Target, an alkaline phosphatase family protein from Mucilaginibacter: MFPPNRITFTVIAVVLCLFIRCSKETKTPVTKAAAATSATDKKTSSTSITKPVTTTKSTDTVATVPATNLSKGLCCKTENVIIIVMDGPRYSETWGDYTRQNIPGQFDIYHYGVLLSNFHNMGTTNTDSGHDAICTGNYENLENTGQALPQYPSIFQEFLKATGKPAEKAWVVASKDKLQILGDCQQAGWTGQYQPRTDCGISGIFSGYRADDTTFAHAKNVINTYHPNLMLINFKDPDTYGHSNLWSNYIKAIQTTDGYIKAIYDMIQADPVYKDKTTLIITNDHGRHVDNVADGFVSHGDGCDGCRHIEFLAVGPDFKKGIGLVTPYEQIDISQTVAKLLNFKMDYGKGKLMTDIFN

Starting binder, a minibinder of 75 residues: MTEEERKQLFRELFEIALEELEKDPDDPDVEDKVEPRAKELFKKKGLNWAFMKEYAKDGEAYEFLLELAEEHEKK

Computed backbone of the complex, before any changes:
């Protein structure tokens, strides 16, 4: 996408500022309008990937990953990873709220896990790009309506290729239909290959968003029916109610989503297939503007700290327990950590392993 | 509202803002001149002004406005 000139950029900003003005009768103060952030990509990919993480060992092109970690004890008791993404809450209303009043379920889970309080999306702070960074380990600037696939293979594709497991062992279950894009990529040799199962929106991509309580029911059904080794769940409502400029509903959406997270954690602990061998990761794709930037909590998409500062809470058999760490990690580091936990490689991912969260 | 109706709405809003900015590109009050014209457009189309965000549908309006800017700059 080609950046607009000064006039047309200003035209876009003026039209977007009408969104603020249109709600004046039910809302009081108006935040000063800011120029809209461009969601249009500048591809900055580092694409020269030639097995950088796997060249140390095997020459076998068809070999399964050997049982090299049997003698090391470096990792990992984890056999399954479930990632829950809260779409779009700010850190300030979640872990940045000292009282924990909006996230009591996650606070209970924290006593058994590790919190990263210095964790950021350093890419484009929109839904498609944030989920792409989580799943591929690359900061791309994806078009945000589900019309663009990720460039690189995801954790799902890399896991299924490495293990040879059937597709139903890897799932994307999302309220936002556009997140079906996480099931495929554009990389030669990977496009259309090793795809996870997807259950996104009403009936797949371009079908419309699905209510979070329905997504929660679907996620529980997938867990109970298939016992995935790798799963991502997206809940949309903090983002939906943020955009509606309804503070109390935005807060209630955070609290409701926290309840779903706690219920899924409890399911994992009660399920003998999952208990003591499952990692649960709770994170978000982006935050929202800080109060004095653009329309504050209403939207997102720029590089302000409100948009970039996201949560990371992990619980599982391989992690420290009841501790917060200030080590600066980034959204792209999730995929590298998942790859370590499930013993596969990210052939194109750029993240680093979160070494200090492990026992 | 259909996708075609949404696109037409945002095309007409783009044109209104463009017309006002072409009169004075540095006008600090341009939003005050655009808003009443946008409200009249909503009234003409039978649309509720308070629901403009709902008509915009998440990030879709922004992407379409970028497309309109590109079209205008090539013409």
């Amino acid at each position: 996408m080609f950046p607009p000139n000064r006039i047309t950029f200003t035209v876009i900003a003026v039209v977007l500022c009408l969104f603020i003005r249109c709600s004046k009768e039910t809302k009081t103060p108006v935040t000063k309008a800011a120029a809209a952030t461009s969601a249009t990509d500048k591809k900055t990919s580092s694409t020269s990937i030639t097995k950088p993480v796997t060249t140390t060992k095997s020459t076998d092109t068809v070999a399964t990953v050997p049982a090299t970690n049997l003698s090391k004890g470096l990792c990992c008791k984890t056999e399954n990873v479930i990632i829950i993404v809260m779409d779009g809450p700010r850190y300030s209303e979640t872990w940045g709220d000292y009282t924990r009043q909006n996230i009591p379920g996650q606070f209970d889970i924290y006593h058994y896990g590790v919190l990263l309080s210095n964790f950021h999306n350093m890419g484009t702070t929109n839904t498609d790009s944030g989920h792409d960074a989580i799943c591929t380990g690359n900061y791309e600037n994806l078009e945000n309506t589900g019309q663009a696939l990720p460039q690189y293979p995801s954790i799902f594709q890399e896991f299924l290729k490495a293990t040879g497991k059937p597709a139903e062992k890897a799932w994307v279950v999302a309220s936002k239909d556009k997140l079906q894009i996480l099931g495929d990529c554009q990389q030669a040799g990977w496009t259309g290959q090793y795809q996870p199962r997807t259950d996104c929106g009403i009936s797949g991509i371009f079908s419309g968003y699905r209510a979070d309580d329905t997504t929660f029911a679907h996620a529980k059904n997938v867990i109970n029916t298939y016992h995935p080794n790798l799963m991502l769940i997206n809940f949309k409502d903090p983002d939906t109610y943020g955009h509606s400029n309804l503070w109390s509903n935005y807060i209630k959406a955070i609290q409701t989503t926290d309840g779903y997270i706690k219920a899924i954690y409890d399911m994992i602990q009660a399920d003998p297939v999952y208990k003591d061998k499952t990692t649960l990761i709770i994170t978000n794709d982006h935050g929202r503007h800080v109060d004095n930037v653009a329309d504050g909590f209403v939207s997102h998409g720029d590089g302000c700290d409100g948009c970039r500062h996201i949560e990371f809470l992990a619980v599982g058999p391989d992690f420290k327990k009841g501790i917060g760490l200030v080590t600066p990690y980034e959204q792209i580091d999730i995929s590298q950590t998942v790859a370590k936990l499930l013993n596969f490689k990210m052939d194109y991912g750029k993240g680093k392993l979160m070494t200090d969260i492990f026992n | 509202m259909t996708e075609e109706e949404r696109k037409q709405l945002f095309r007409e809003l783009f044109e209104i803002a463009l017309e006002e900015l072409e009169k004075d590109p540095d006008d600090p009050d341009v939003e005050d001149k655009v808003e009443p014209r946008a409200k009249e457009l909503f009234k003409k189309k039978g649309l509720n002004w308070a629901f403009m965000k709902e008509y915009a549908k998440d990030g879709e309006a922004y992407e379409f406005l970028l497309e309109l800017a590109e079209e205008h700059e090539k013409k």

The site of interest has two parts. One is a largely hydrophobic helix near the target's N-terminus, which runs through V11, I12, V15, L18 and F19 and turns polar around R21 and E25. The other is a mostly loop-built surface on the body of the target, where A148, L149, I181, I205 and F206 lie among polar residues such as Q147, D184, Q186 and T191. All structures and binding outcomes here are computed, and none has been checked by experiment. Each variant is compared with the parent sequence, meaning the best design up to that point, which at first is the starting binder.

F14I+V34I leaves predicted binding unchanged. The mutations trade an aromatic ring in binder helix 1 for a branched aliphatic chain and add a carbon to a hydrophobic side chain in helix 2. The starting binder has no reliable placement on the target, and neither isoleucine acquires dependable contacts. The variant is not kept.

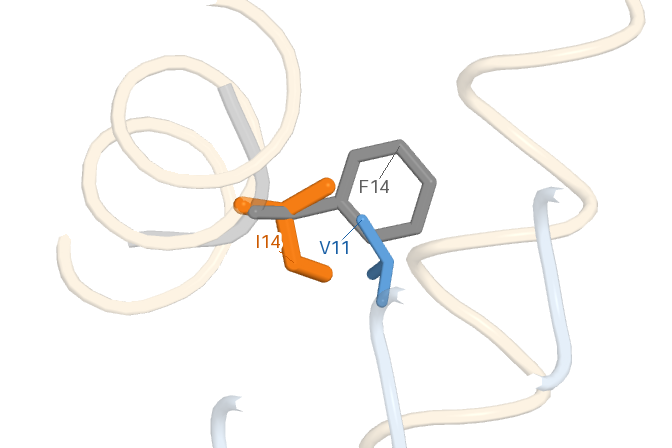
F14I near target V11, with the old binder laid onto the new pose and the old side chain in gray, the new one in orange and the target in blue. Only one of the repeated predictions is pictured each time, with dashes for its possible hydrogen bonds; a bond that most other predictions lack is treated as absent in the text.

P25T+E73W is expected to hurt. It removes a proline from the loop after binder helix 1 and puts a bulky indole in place of an acid near the end of helix 4. Neither position has a trustworthy contact before or after, so the interface offers no explanation. Losing the proline could loosen the loop, but the effects of the two mutations cannot be separated, and both are dropped.

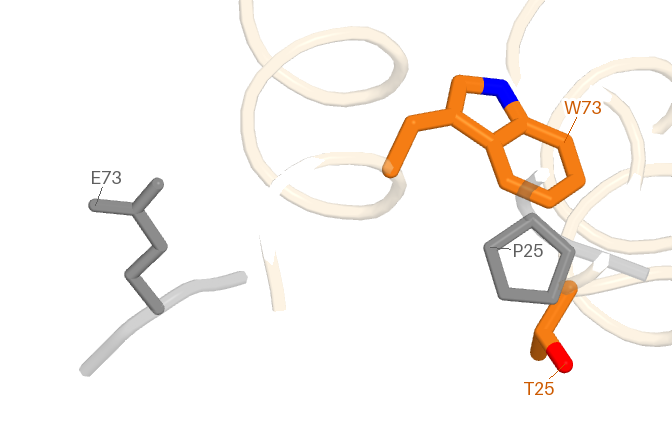
P25T+E73W, with the old binder laid onto the new pose and no target residue close enough to draw.

With E35R, predicted binding stays about where it was. This reverses a charge on binder helix 2, yet the docking is as uncertain with arginine as with glutamate. No salt bridge or repulsion can be assigned to either, and E35 stays.

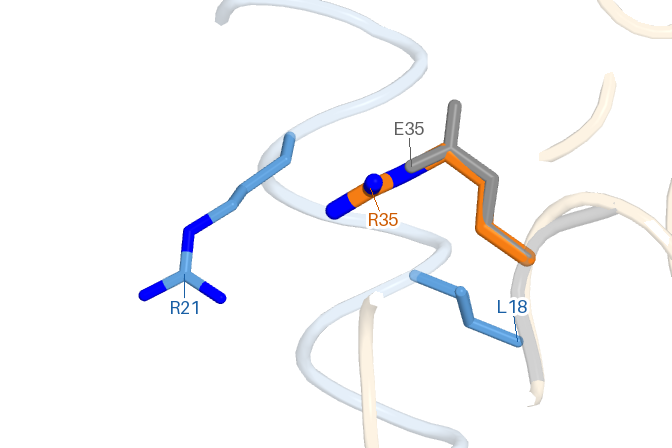
E35R with target L18 and R21, the old binder laid onto the new pose.

E31K, a charge reversal one turn earlier in the same helix, makes no real difference to predicted binding. Where the glutamate had no well-defined partner, the lysine lies against target C17 and L18, presumably through the hydrocarbon part of its side chain. That local contact brings no overall gain, so the parent sequence stands.

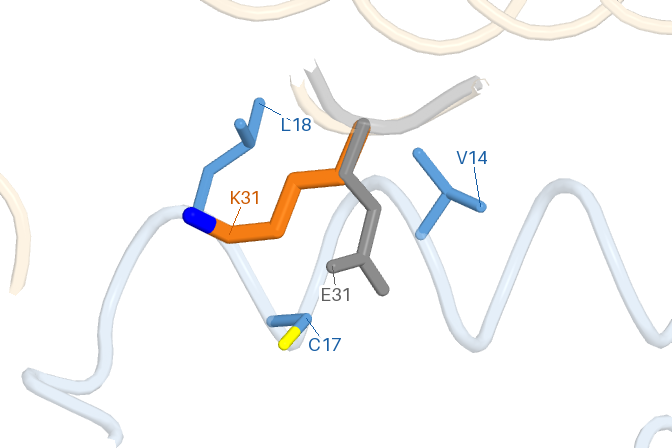
E31K with target V14, C17 and L18, the old binder laid onto the new pose.

Predicted binding is unchanged by E73Q. Glutamine keeps roughly the size of the glutamate in binder helix 4 and much of its hydrogen-bonding ability, while removing the charge. The model still cannot place this residue on the target with any certainty, and the mutation is set aside.

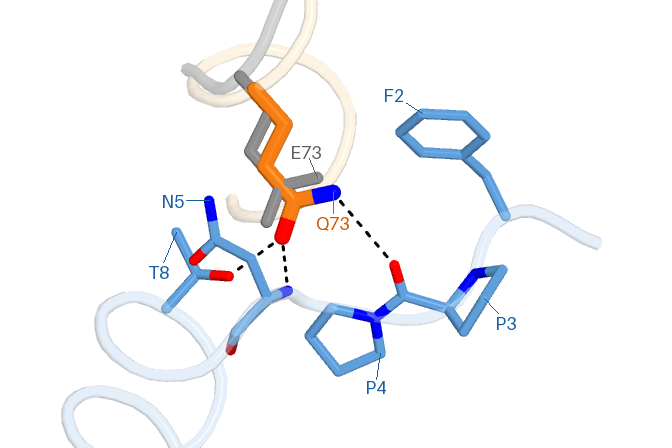
E73Q with target F2, P3, P4, N5 and T8, the old binder laid onto the new pose.

E60Q is expected neither to help nor to hurt. It makes the same acid-to-amide swap near the beginning of binder helix 4. Neither side chain has an identifiable target partner, and the parent sequence keeps E60.

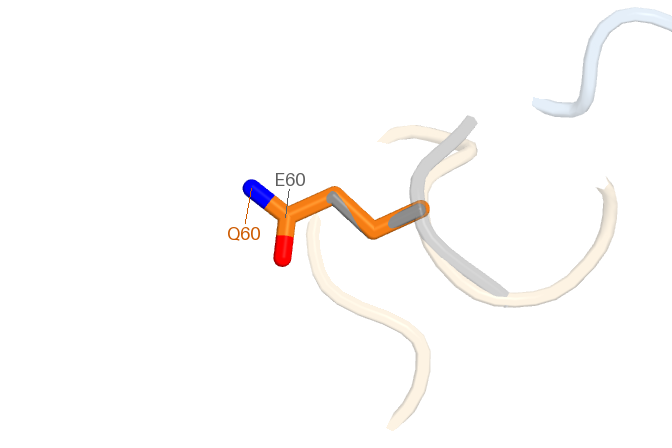
E60Q, with the old binder laid onto the new pose and no target residue within drawing range.

For K39R+E60K, predicted binding is again level with the parent sequence. The first mutation preserves a positive charge in binder helix 2, and the second turns a negative charge positive in helix 4. Making the binder more basic in this way yields no reliable contacts at either position, and neither mutation is carried forward.

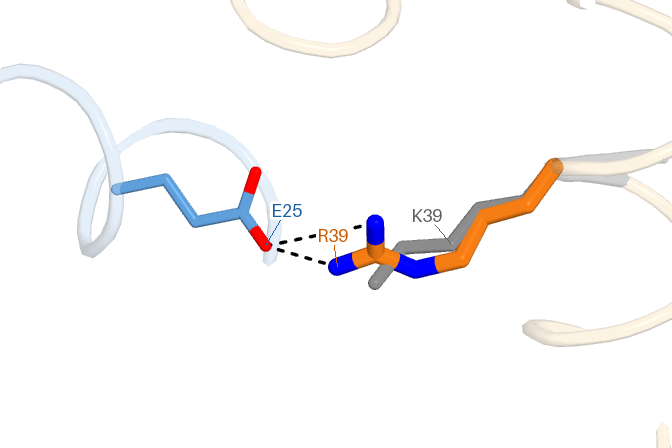
K39R, from the variant K39R+E60K, with target E25 and the old binder laid onto the new pose.

L13I has no appreciable effect on predicted binding. It moves the branch point of a side chain in binder helix 1 closer to the backbone without altering its size. The placement on the target remains unresolved, so the result says little about which shape the position prefers. L13 is retained.

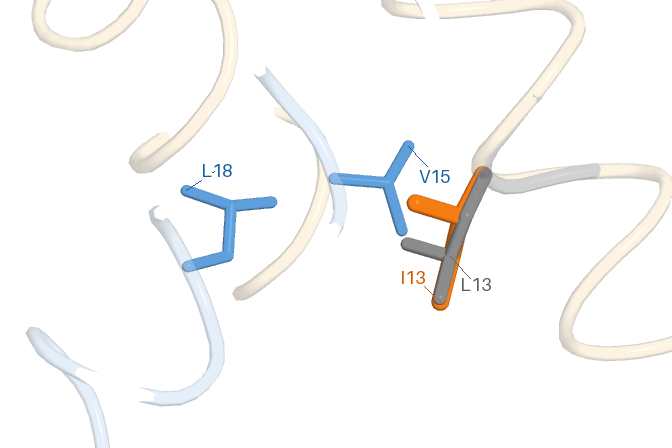
L13I with target V15 and L18, the old binder laid onto the new pose.

E54L is expected to help a great deal. With glutamate at this position in binder helix 3, there was no settled pose. The leucine nestles against target Q147, A148 and L149, and its backbone forms a hydrogen bond with target Q186. A likely reason for the gain is that a carboxylate is costly to bury against this partly hydrophobic patch, whereas leucine can shed water and fit closely. The rest of the binder now has defined contacts too, including binder F10 and M52 along the target's N-terminal helix. This variant becomes the parent sequence.

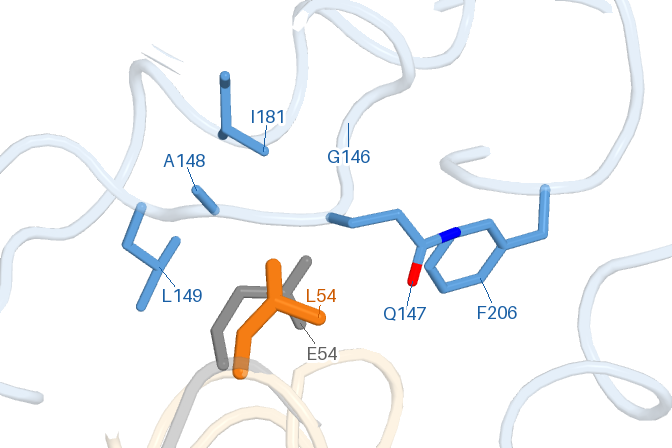
E54L with target G146, Q147, A148, L149, I181 and F206, the old binder laid onto the new pose.

Predicted binding is reduced by M1V+F10M. At the binder's N-terminus, valine preserves methionine's contacts with target T191 and its backbone pairing with Q186, but loses the pairing with Q187. In helix 1, F10 touched target V15 and F19, while M10 reaches only F19. Elsewhere, binder A56 and D58 come against target F19, but the hydrogen bonds from binder K53 to target Q147 and from the L54 backbone to target Q186 disappear. The thinner network around the target's loops may account for the decline, though neither mutation can be singled out. Both are discarded.

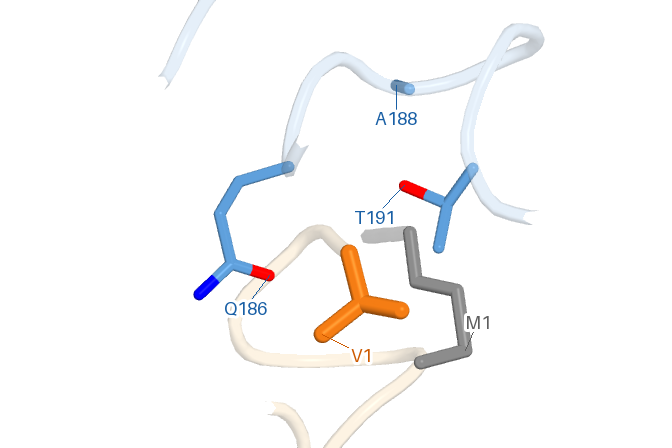
M1V, from the variant M1V+F10M, with target Q186, A188 and T191.

F10L+M52I improves predicted binding. The leucine in binder helix 1 gives up phenylalanine's contacts with target V15 and F19 and has no consistent target partner. In helix 3, isoleucine keeps methionine's hold on target L18 and F19 and extends it to C22. Binder R6 gains a hydrogen bond to target Q186, and binder K53 and A56 settle against target F206 and F19, respectively. In exchange, salt bridges from binder D26 to target R6 and from binder E31 to target R21 are lost, along with the packing of binder E35 against R21.

The less flexible isoleucine may fit the hydrophobic helix better, or the smaller residue at position 10 may let its neighbours adjust, and this variant cannot distinguish the two. It does show that direct contact from position 10 is dispensable here, so the lost V15 contact is a doubtful explanation for the M1V+F10M result. Both mutations join E54L in the parent sequence.

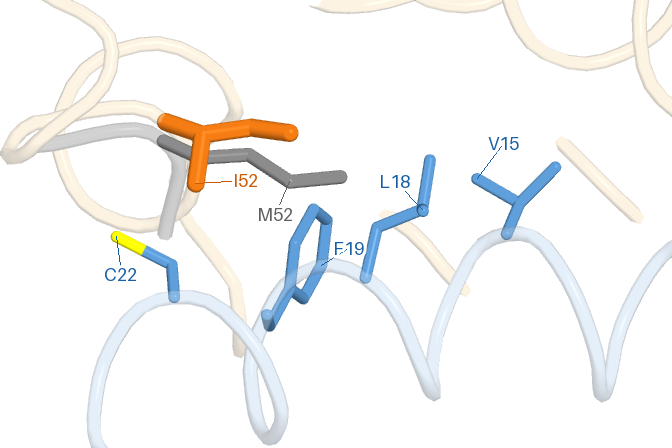
M52I, from the variant F10L+M52I, with target V15, L18, F19 and C22.

Under E31Y+L54D, predicted binding falls sharply. Binder L54 sat against target Q147, A148, L149 and F206, with its backbone bonded to Q186, and the aspartate holds no lasting contact at all. The pose shifts, and position 31 trades glutamate's contacts with target V14 and R21 for tyrosine's with C17 and L18. Binder A17 picks up target V11, but binder M1 loses its hydrogen bonds to target Q186, Q187 and T191. The return of an acid to position 54 is the natural suspect, although the pair alone cannot establish that. The parent sequence is left as it was.

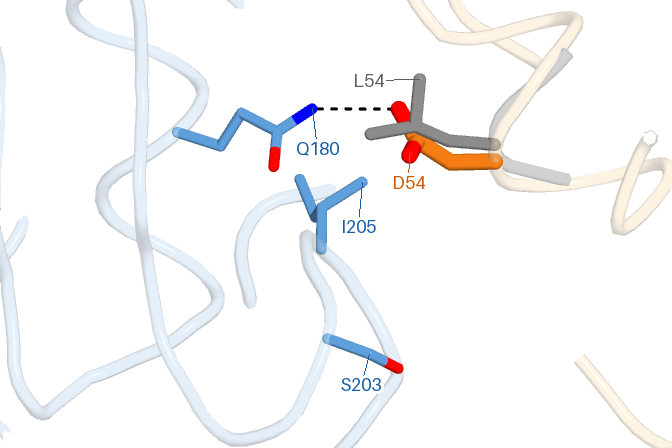
L54D, from the variant E31Y+L54D, with target Q180, S203 and I205 and the old binder laid onto the new pose.

L54D alone is also expected to hurt severely. The pose again moves, and the aspartate leaves leucine's patch to form a hydrogen bond with target Q180 and touch I205. Binder D26 regains its salt bridge with target R6, while binder M1 again loses its bonds to target Q186, Q187 and T191. This mutation is therefore enough to cause a large predicted loss without E31Y. Since glutamate and aspartate both fare far worse than leucine, the patch appears to favor a hydrophobic side chain over an acid, and its effect seems to reach the seating of the whole binder. L54 stays.

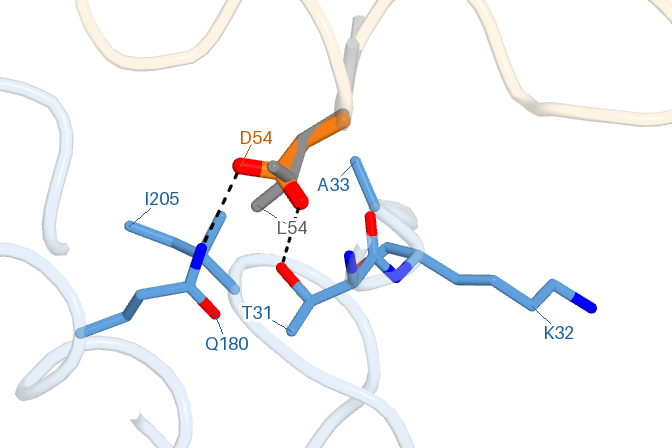
L54D with target T31, K32, A33, Q180 and I205, the old binder laid onto the new pose.

L65A reduces predicted binding. From binder helix 4, the leucine spans target I12, V15 and L16, whereas alanine's methyl group reaches only I12. Binder Y62 gains contact with target L16 and binder E31 recovers its salt bridge with target R21, but the hydrogen bond from binder R6 to target Q186 goes. The gains apparently do not make up for the poorer coverage of the target's hydrophobic helix, and L65 is kept.

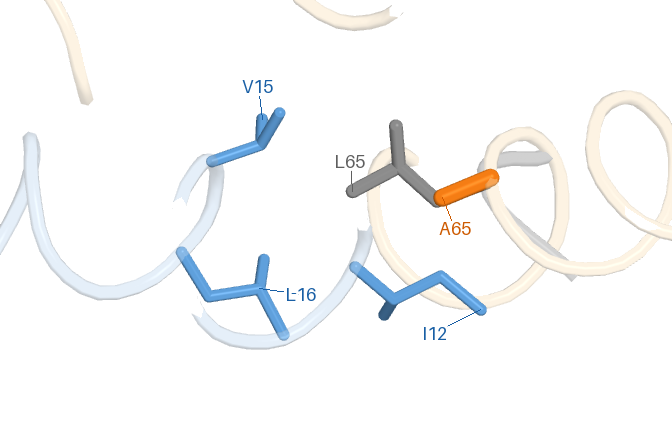
L65A with target I12, V15 and L16.

The best design overall carries F10L+M52I+E54L. It has a confidently modelled interface, and its predicted binding is far better than that of the starting binder.

Final sequence: MTEEERKQLLRELFEIALEELEKDPDDPDVEDKVEPRAKELFKKKGLNWAFIKLYAKDGEAYEFLLELAEEHEKK

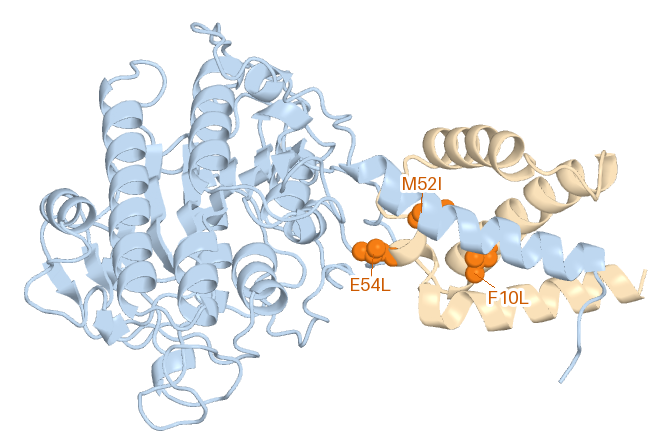
The whole final complex, with the target in pale blue, the binder in pale orange and the side chains changed by F10L+M52I+E54L as orange spheres.

The predictions favor a binder that covers both parts of the site with hydrophobic side chains. The clearest preference is at binder position 54, for leucine against target Q147, A148, L149 and F206. Beside it, aromatic binder residues F51 and Y55 share target L149, with F51 also reaching I181 and I205 and Y55 forming a hydrogen bond to D184. Along the target's N-terminal helix, binder position 65 does better with a side chain long enough to span I12, V15 and L16. Isoleucine at binder position 52 fits against target L18, F19 and C22, though its benefit is seen only together with F10L.

Polar contacts border this core. The binder's M1 backbone bonds to target Q186, Q187 and T191, binder R6 to target Q186, and binder E73 to target N5 and T8. Binder D32 and E35 pair with target R21, and binder K39 with target E25. These are features of the final model rather than tested requirements, since the earlier swaps at positions 35, 39 and 73 were made on a parent with no settled pose. The predictions argue against an acid at position 54, against trimming L65 to alanine, and against accepting peripheral salt bridges at the cost of hydrophobic coverage.